How does a small protein hold on to a surface where long, charged side chains surround patches of hydrocarbon? That was the problem posed by an H15 domain-containing protein from Popillia japonica. Its helices offered lysines and arginines in one place, carboxylates in another, and nonpolar side chains in between.

The target had this sequence: MAPPNKQSLRTAKLALAAITELRDDGQPATTDTISRHIQEEFDVSDKEVAKYLSKALEKGVAFGAIKQMNGRYYLGSVVDGIREHRRRRHSKKGRRRRRRRRSRH

The starting binder was a 65-residue minibinder, two helices joined by a loop: SLEEELRARGRRLRQAIAEAPDFLEPEEGESEEAWEEKPARMAYLQREYERWSREKRALRRALRA

Here is the predicted structure of the unmutated complex.
Amino acid sequence: MAPPNKQSLRTAKLALAAITELRDDGQPATTDTISRHIQEEFDVSDKEVAKYLSKALEKGVAFGAIKQMNGRYYLGSVVDGIREHRRRRHSKKGRRRRRRRRSRH
Amino acid sequence: SLEEELRARGRRLRQAIAEAPDFLEPEEGESEEAWEEKPARMAYLQREYERWSREKRALRRALRA
């Protein structure tokens, strides 16, 4: 069985797609409408969605790909999330490289 | 037909999204280089899905007119 975190990450991809379609159809994206959309369009059981969707949305919001306001979800920027994650990683690597260069001199 | 082509593209995009590598966190033992390709892949698929979704809505509006 896949770890619960892995299943939540997988479900986040499907939630992004659901939010996209709901927006374009003029429908509010709530946990319930996102869940129904995933079940219908990606053929995922209601038990699997119910188990993982809440954490999936939380992770999408933390990454920046999903925005949340008043129980509704909106598309954020996958590109901005990527850029922010790379900046955090490069900042950590940059500090270590600077320390190593200084100690070599 | 246009409708049939659009439905077929939607099915292919949904399958690709479902099969895309997870991108929010690196997997255990995954190199940074391998992981960095995953968000780019998902961003591409998301753009294609948004385009498809808008085309689908536009077609539905045209058919009701």

All the structures here were modelled, and every verdict on binding was a prediction drawn from those models, with nothing measured. Each trial mutated the running best, initially this starting design, and was compared with it.

The first trial was E36R, in the binder's second helix, where Glu36 only grazed the target's Arg86. The mutation was predicted to destabilize the complex severely, and no reliable binding arrangement emerged. Putting a positive charge beside an arginine had probably introduced repulsion.

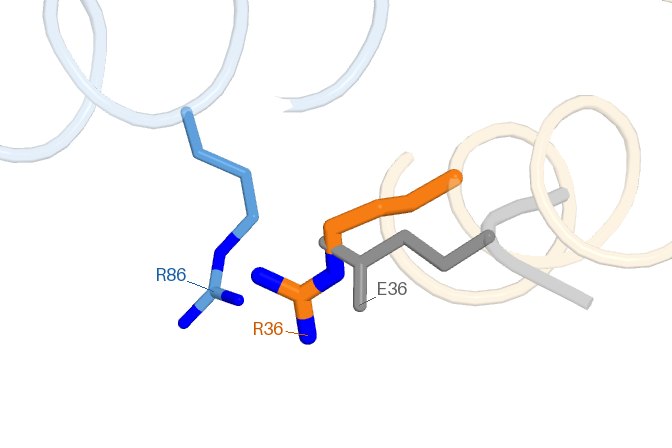
E36R beside the target's Arg86, with the old side chain gray, the new one orange and target residues blue, as in all the close-ups. The close-ups each come from a single predicted structure, whose polar contacts are dashed; the description keeps to bonds found in a majority of the models.

Trial 2 was W35H+Y49F, both in the second helix. Trp35 rested on the target's His85, while Tyr49 lay across its Ala17, Thr20 and Glu21 and hydrogen-bonded to that glutamate. The pair was computed to be strongly unfavorable, leaving the binder's placement uncertain. Histidine offers less surface than tryptophan, and phenylalanine lacks tyrosine's hydroxyl; either loss could have mattered.

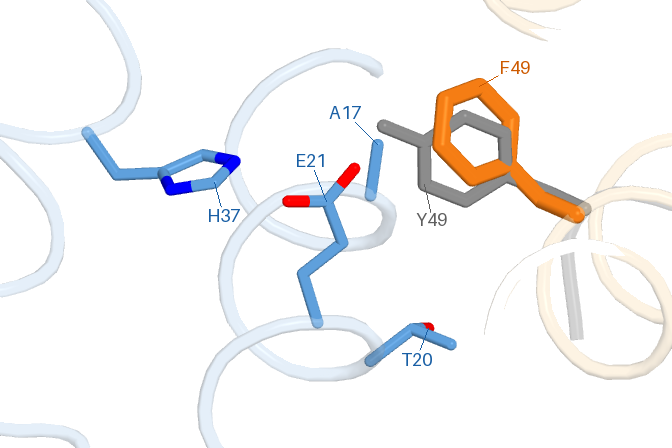
Y49F, overlaid on the earlier pose, with the target's Ala17, Thr20, Glu21 and His37.

Trial 3 moved to the loop with L24E. Leu24 nestled against the target's Leu9, Lys59 and Phe63. Predicted stability was essentially unchanged, so the leucine stayed. The glutamate still touched Leu9 and formed a salt bridge with the target's Lys6, but the binder's neighboring Glu25 lost its contacts with Leu9 and Lys59. Gains and losses apparently cancelled.

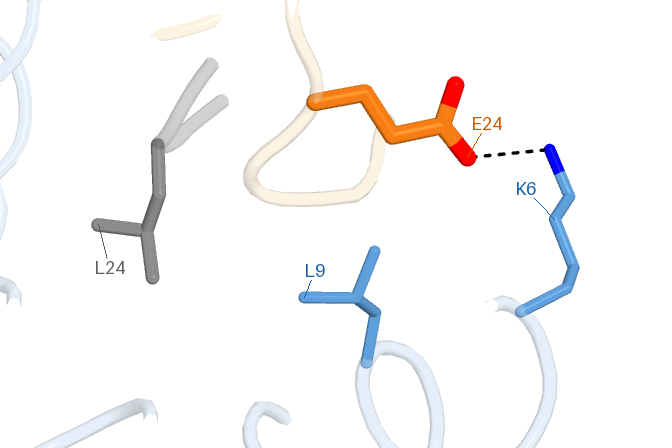
L24E with the target's Lys6 and Leu9, the old binder overlaid on the new pose.

In trial 4, E50W replaced a second-helix glutamate that leaned on the target's Thr20. A large destabilization was predicted, and the model settled on no trustworthy complex. The bulky indole may have been hard to accommodate at this partly polar spot.

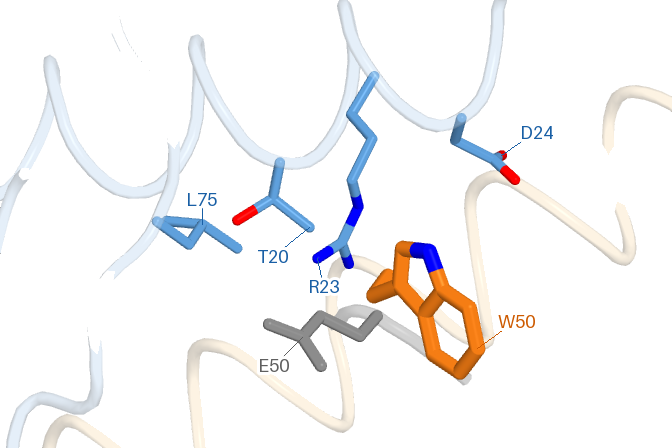
E50W with the target's Thr20, Arg23, Asp24 and Leu75.

Trial 5 was D22Q. This loop aspartate touched the target's Leu9 and made a salt bridge with its Lys13. The change was computed to be highly unfavorable, with no dependable docking. Glutamine is longer and neutral, so losing the charge pair was a likely cause.

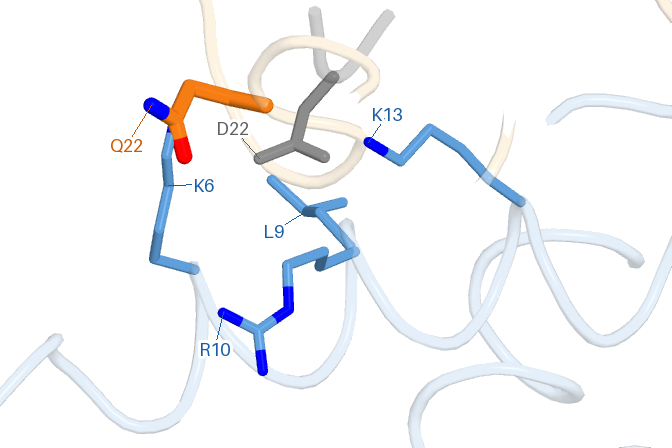
D22Q, overlaid on the earlier pose, with the target's Lys6, Leu9, Arg10 and Lys13.

Trial 6, R54L+R60F, concerned the far end of the second helix. Arg54 sat near the like-charged Arg23 of the target, and Arg60 brushed its Asp25. Together the mutations were predicted to destabilize the complex greatly, and no credible pose remained. Any relief from repulsion was perhaps outweighed by placing two hydrophobic groups at a charged edge.

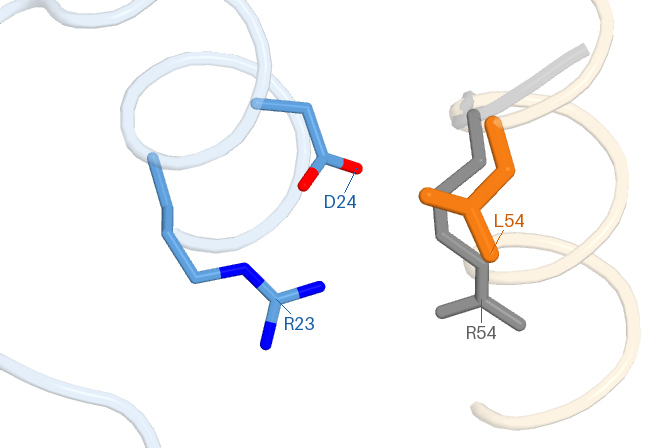
R54L, overlaid on the earlier pose, with the target's Arg23 and Asp24.

Trial 7 combined E25Y+Q46S. In the loop, Glu25 hydrogen-bonded to the target's Asn5, touched Leu9 and paired with Lys59; in the second helix, Gln46 hydrogen-bonded to the target's Thr20. The computed effect was very unfavorable, and the binder could not be placed with confidence. Tyrosine cannot keep a salt bridge, and serine may have been too short, though their effects could not be separated.

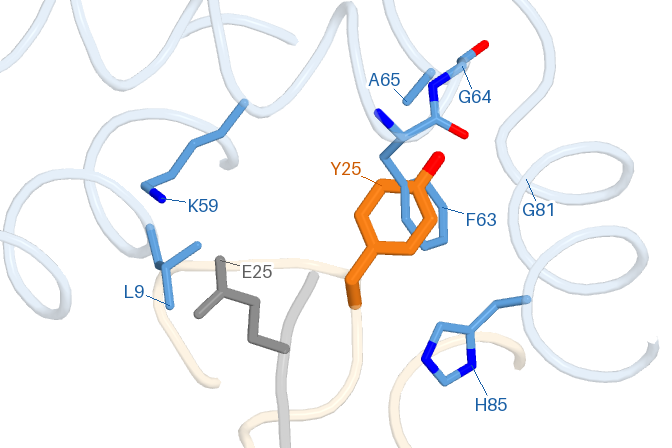
E25Y, overlaid on the earlier pose, with target residues including Leu9, Lys59, Phe63 and His85.

Trial 8 changed three second-helix positions, W35F+P39R+A43D. Trp35, Pro39 and Ala43 touched the target's His85, Ile82 and Val78, respectively. This combination was predicted to stabilize the complex greatly, and it became the running best.

Phe35 had no consistent partner, but Arg39 stretched across the target's Phe63, Ile82 and His85, and Asp43 met its Val79. Elsewhere, the binder's Ile17 gained a backbone hydrogen bond to the target's Lys13, and Glu32 reached the target's Arg89, while the binder's Phe23 left Phe63. Arginine's long stem may have covered more nonpolar surface, and removing proline may have regularized the helix, but no single mutation could take the credit.

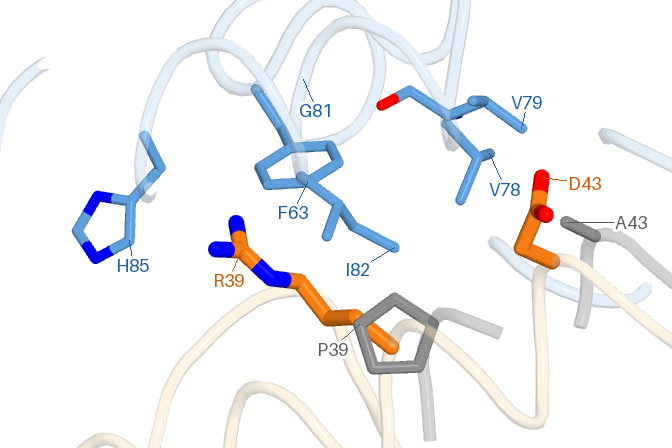
P39R+A43D with target residues including Phe63, Val78, Val79, Ile82 and His85.

Trial 9 applied D43E+Y49L+W52T to that design. Asp43 contacted the target's Val79, Tyr49 covered its Ala17, Thr20 and Glu21, and Trp52 also rested on Glu21. The set was computed to be deeply unfavorable and yielded no convincing complex. Stripping two aromatic rings and a hydrogen bond from around Glu21 was a plausible cause, although the longer acid could have contributed.

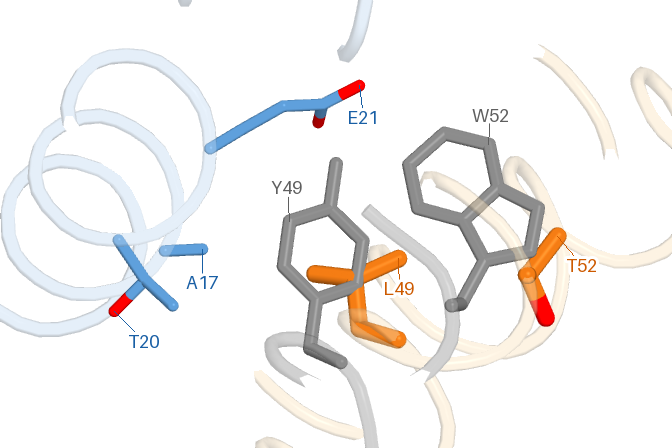
Y49L+W52T with the target's Ala17, Thr20 and Glu21.

Trial 10 revisited L24E, with the loop leucine still against the target's Leu9, Lys59 and Phe63. This time the prediction was a large destabilization, with no secure pose. The earlier trade of packing for charge seemingly depended on the rest of the binder, though the contacts did not show why.

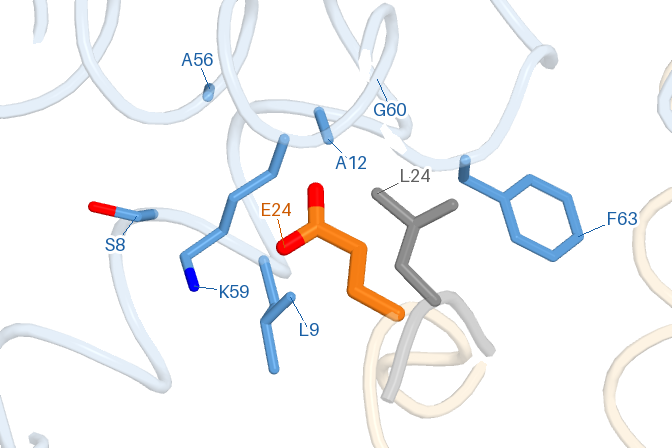
L24E, overlaid on the earlier pose, with target residues including Leu9, Ala12, Lys59 and Phe63.

Trial 11 was E36R+D43A. Glu36 lightly touched the target's His85 and Arg86, and Asp43 sat on its Val79. The pair was computed to be strongly unfavorable. Arg36 found no stable contact, Ala43 scarcely reached Val79, and the binder's Glu32 lost both its packing and its salt bridge with the target's Arg89. Repulsion would fit the first trial, but the shorter side chain at 43 might also have cost something.

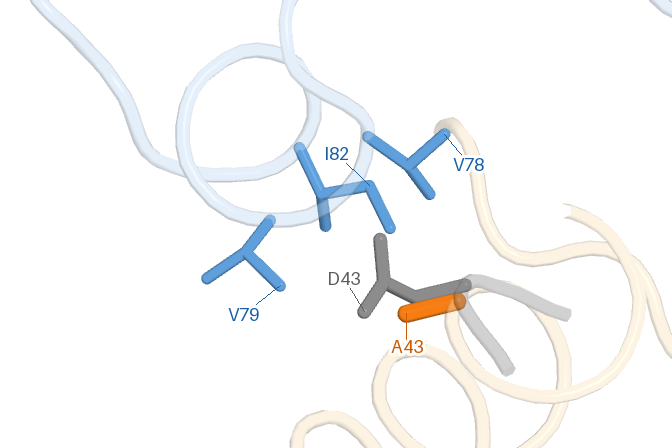
D43A with the target's Val78, Val79 and Ile82.

Trial 12 paired F23P+D43E. The loop's Phe23 lay against the target's Lys13 and Leu16, and Asp43 against its Val79. Severe destabilization was predicted, and the binding arrangement became uncertain. Proline removes the aromatic ring and constrains the backbone, which could have upset the loop. Glutamate at 43 again came with other changes, so its own effect was unknown.

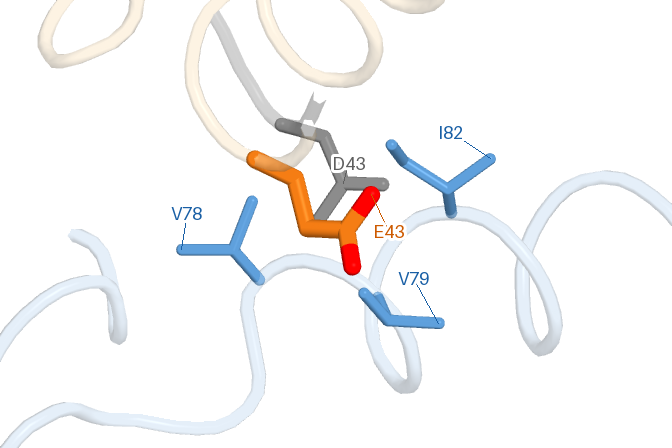
D43E with the target's Val78, Val79 and Ile82.

Trial 13 was the reversion F35W, at a phenylalanine with no lasting target contact. It was computed to be favorable and became the running best. Trp35 only skimmed the target's Phe63, but the binder's Phe23 returned to that ring, while Ile17 lost its backbone hydrogen bond. The larger side chain may have helped indirectly. This also suggested that the gain in trial 8 had come from position 39, 43 or both.

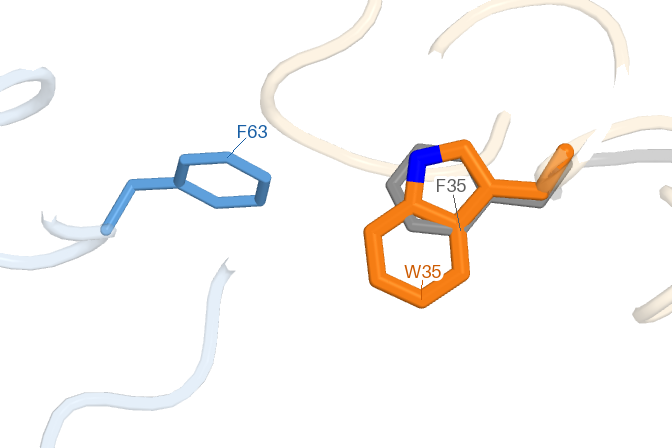
F35W with the target's Phe63.

Trial 14 was R39I+M42Y, along the second helix. By then Arg39 packed only against the target's Phe63, and Met42 against its Lys13. The pair was predicted to stabilize the complex, and both mutations were carried forward.

Ile39 contacted the target's Phe63, Val78 and Ile82, and Tyr42 spanned its Lys13 and Val78. The binder's Ile17 recovered its hydrogen bond, Glu36 reached the target's Ile82, and Gln46 met the target's Leu16, which Phe23 released. A branched hydrocarbon and a broad ring probably filled this nonpolar patch better, though neither was tested alone.

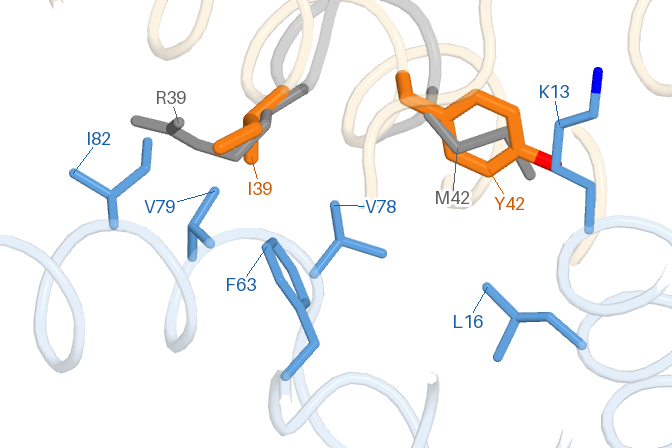
R39I+M42Y with the target's Lys13, Leu16, Phe63, Val78, Val79 and Ile82.

Trial 15 was R14M+I39V. From the first helix, Arg14 formed salt bridges with the target's Glu21 and Glu41 and packed against Glu41 and Phe42; Ile39 occupied the nonpolar patch. The result was computed to be highly unfavorable, without a believable pose. Methionine cannot pair with carboxylates, and valine is a carbon short of isoleucine, so either could have been responsible.

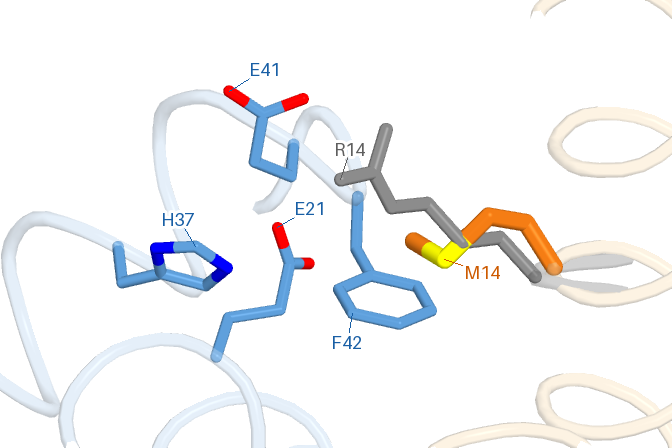
R14M, overlaid on the earlier pose, with the target's Glu21, His37, Glu41 and Phe42.

Trial 16 was W35R+S53I. Trp35 now rested on the target's His85, and Ser53 touched and hydrogen-bonded to its Asp24. The predicted destabilization was large. Arg35 merely brushed the target's Phe63, and Ile53 packed against its Thr20, Glu21 and Asp24 without a hydrogen bond. The binder's Ile17 and Tyr42 found new contacts, but Ile17's hydrogen bond and Phe23's packing with the target's Lys13 vanished, as did Glu36's contact with Ile82. Added packing apparently could not repay these losses.

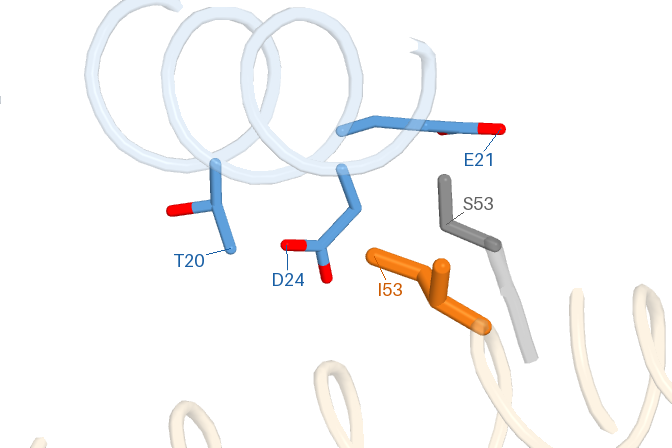
S53I with the target's Thr20, Glu21 and Asp24.

The best design overall was therefore the one from trial 14, differing from the start by P39I+M42Y+A43D. Its modelled interface was confident, and it was predicted to form a far more stable complex than the starting design.

Its sequence was: SLEEELRARGRRLRQAIAEAPDFLEPEEGESEEAWEEKIARYDYLQREYERWSREKRALRRALRA

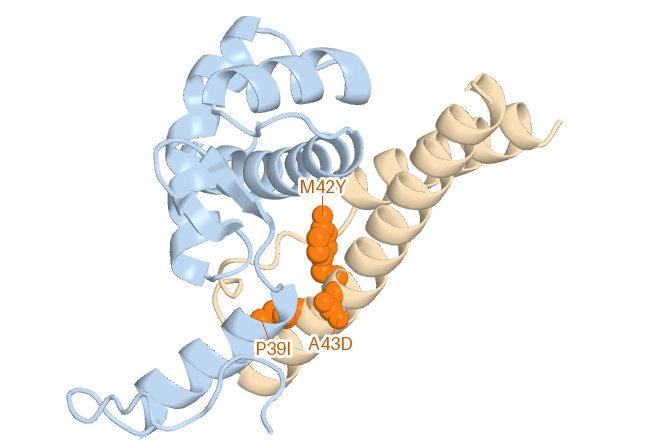
The final complex, with the target pale blue, the binder pale orange and the side chains changed from the start as orange spheres.

So what did this target want from a binder? The predictions favored nonpolar coverage of its Phe63, Val78 and Ile82, supplied by binder Ile39 and Tyr42, with Asp43 alongside, Trp35 by the target's His85, and Phe23 and Leu24 packing from the loop. Around that patch, they favored matching charges: binder Asp22 and Glu25 facing the target's Lys13 and Lys59, Glu32 and Glu36 facing its Arg89 and Arg86, and Arg14 facing its Glu21 and Glu41. The best design also kept Tyr49 and Trp52 over the target's Glu21, with hydrogen bonds from Gln46 and Ser53 nearby, although many of these positions were changed only in combination.

The predictions argued most directly against arginine at binder position 36, a neutral amide at 22, tryptophan at 50 and, in the improved design, glutamate at 24. More tentatively, they discouraged shrinking the interface aromatics or replacing polar partners at the rim with hydrophobic side chains.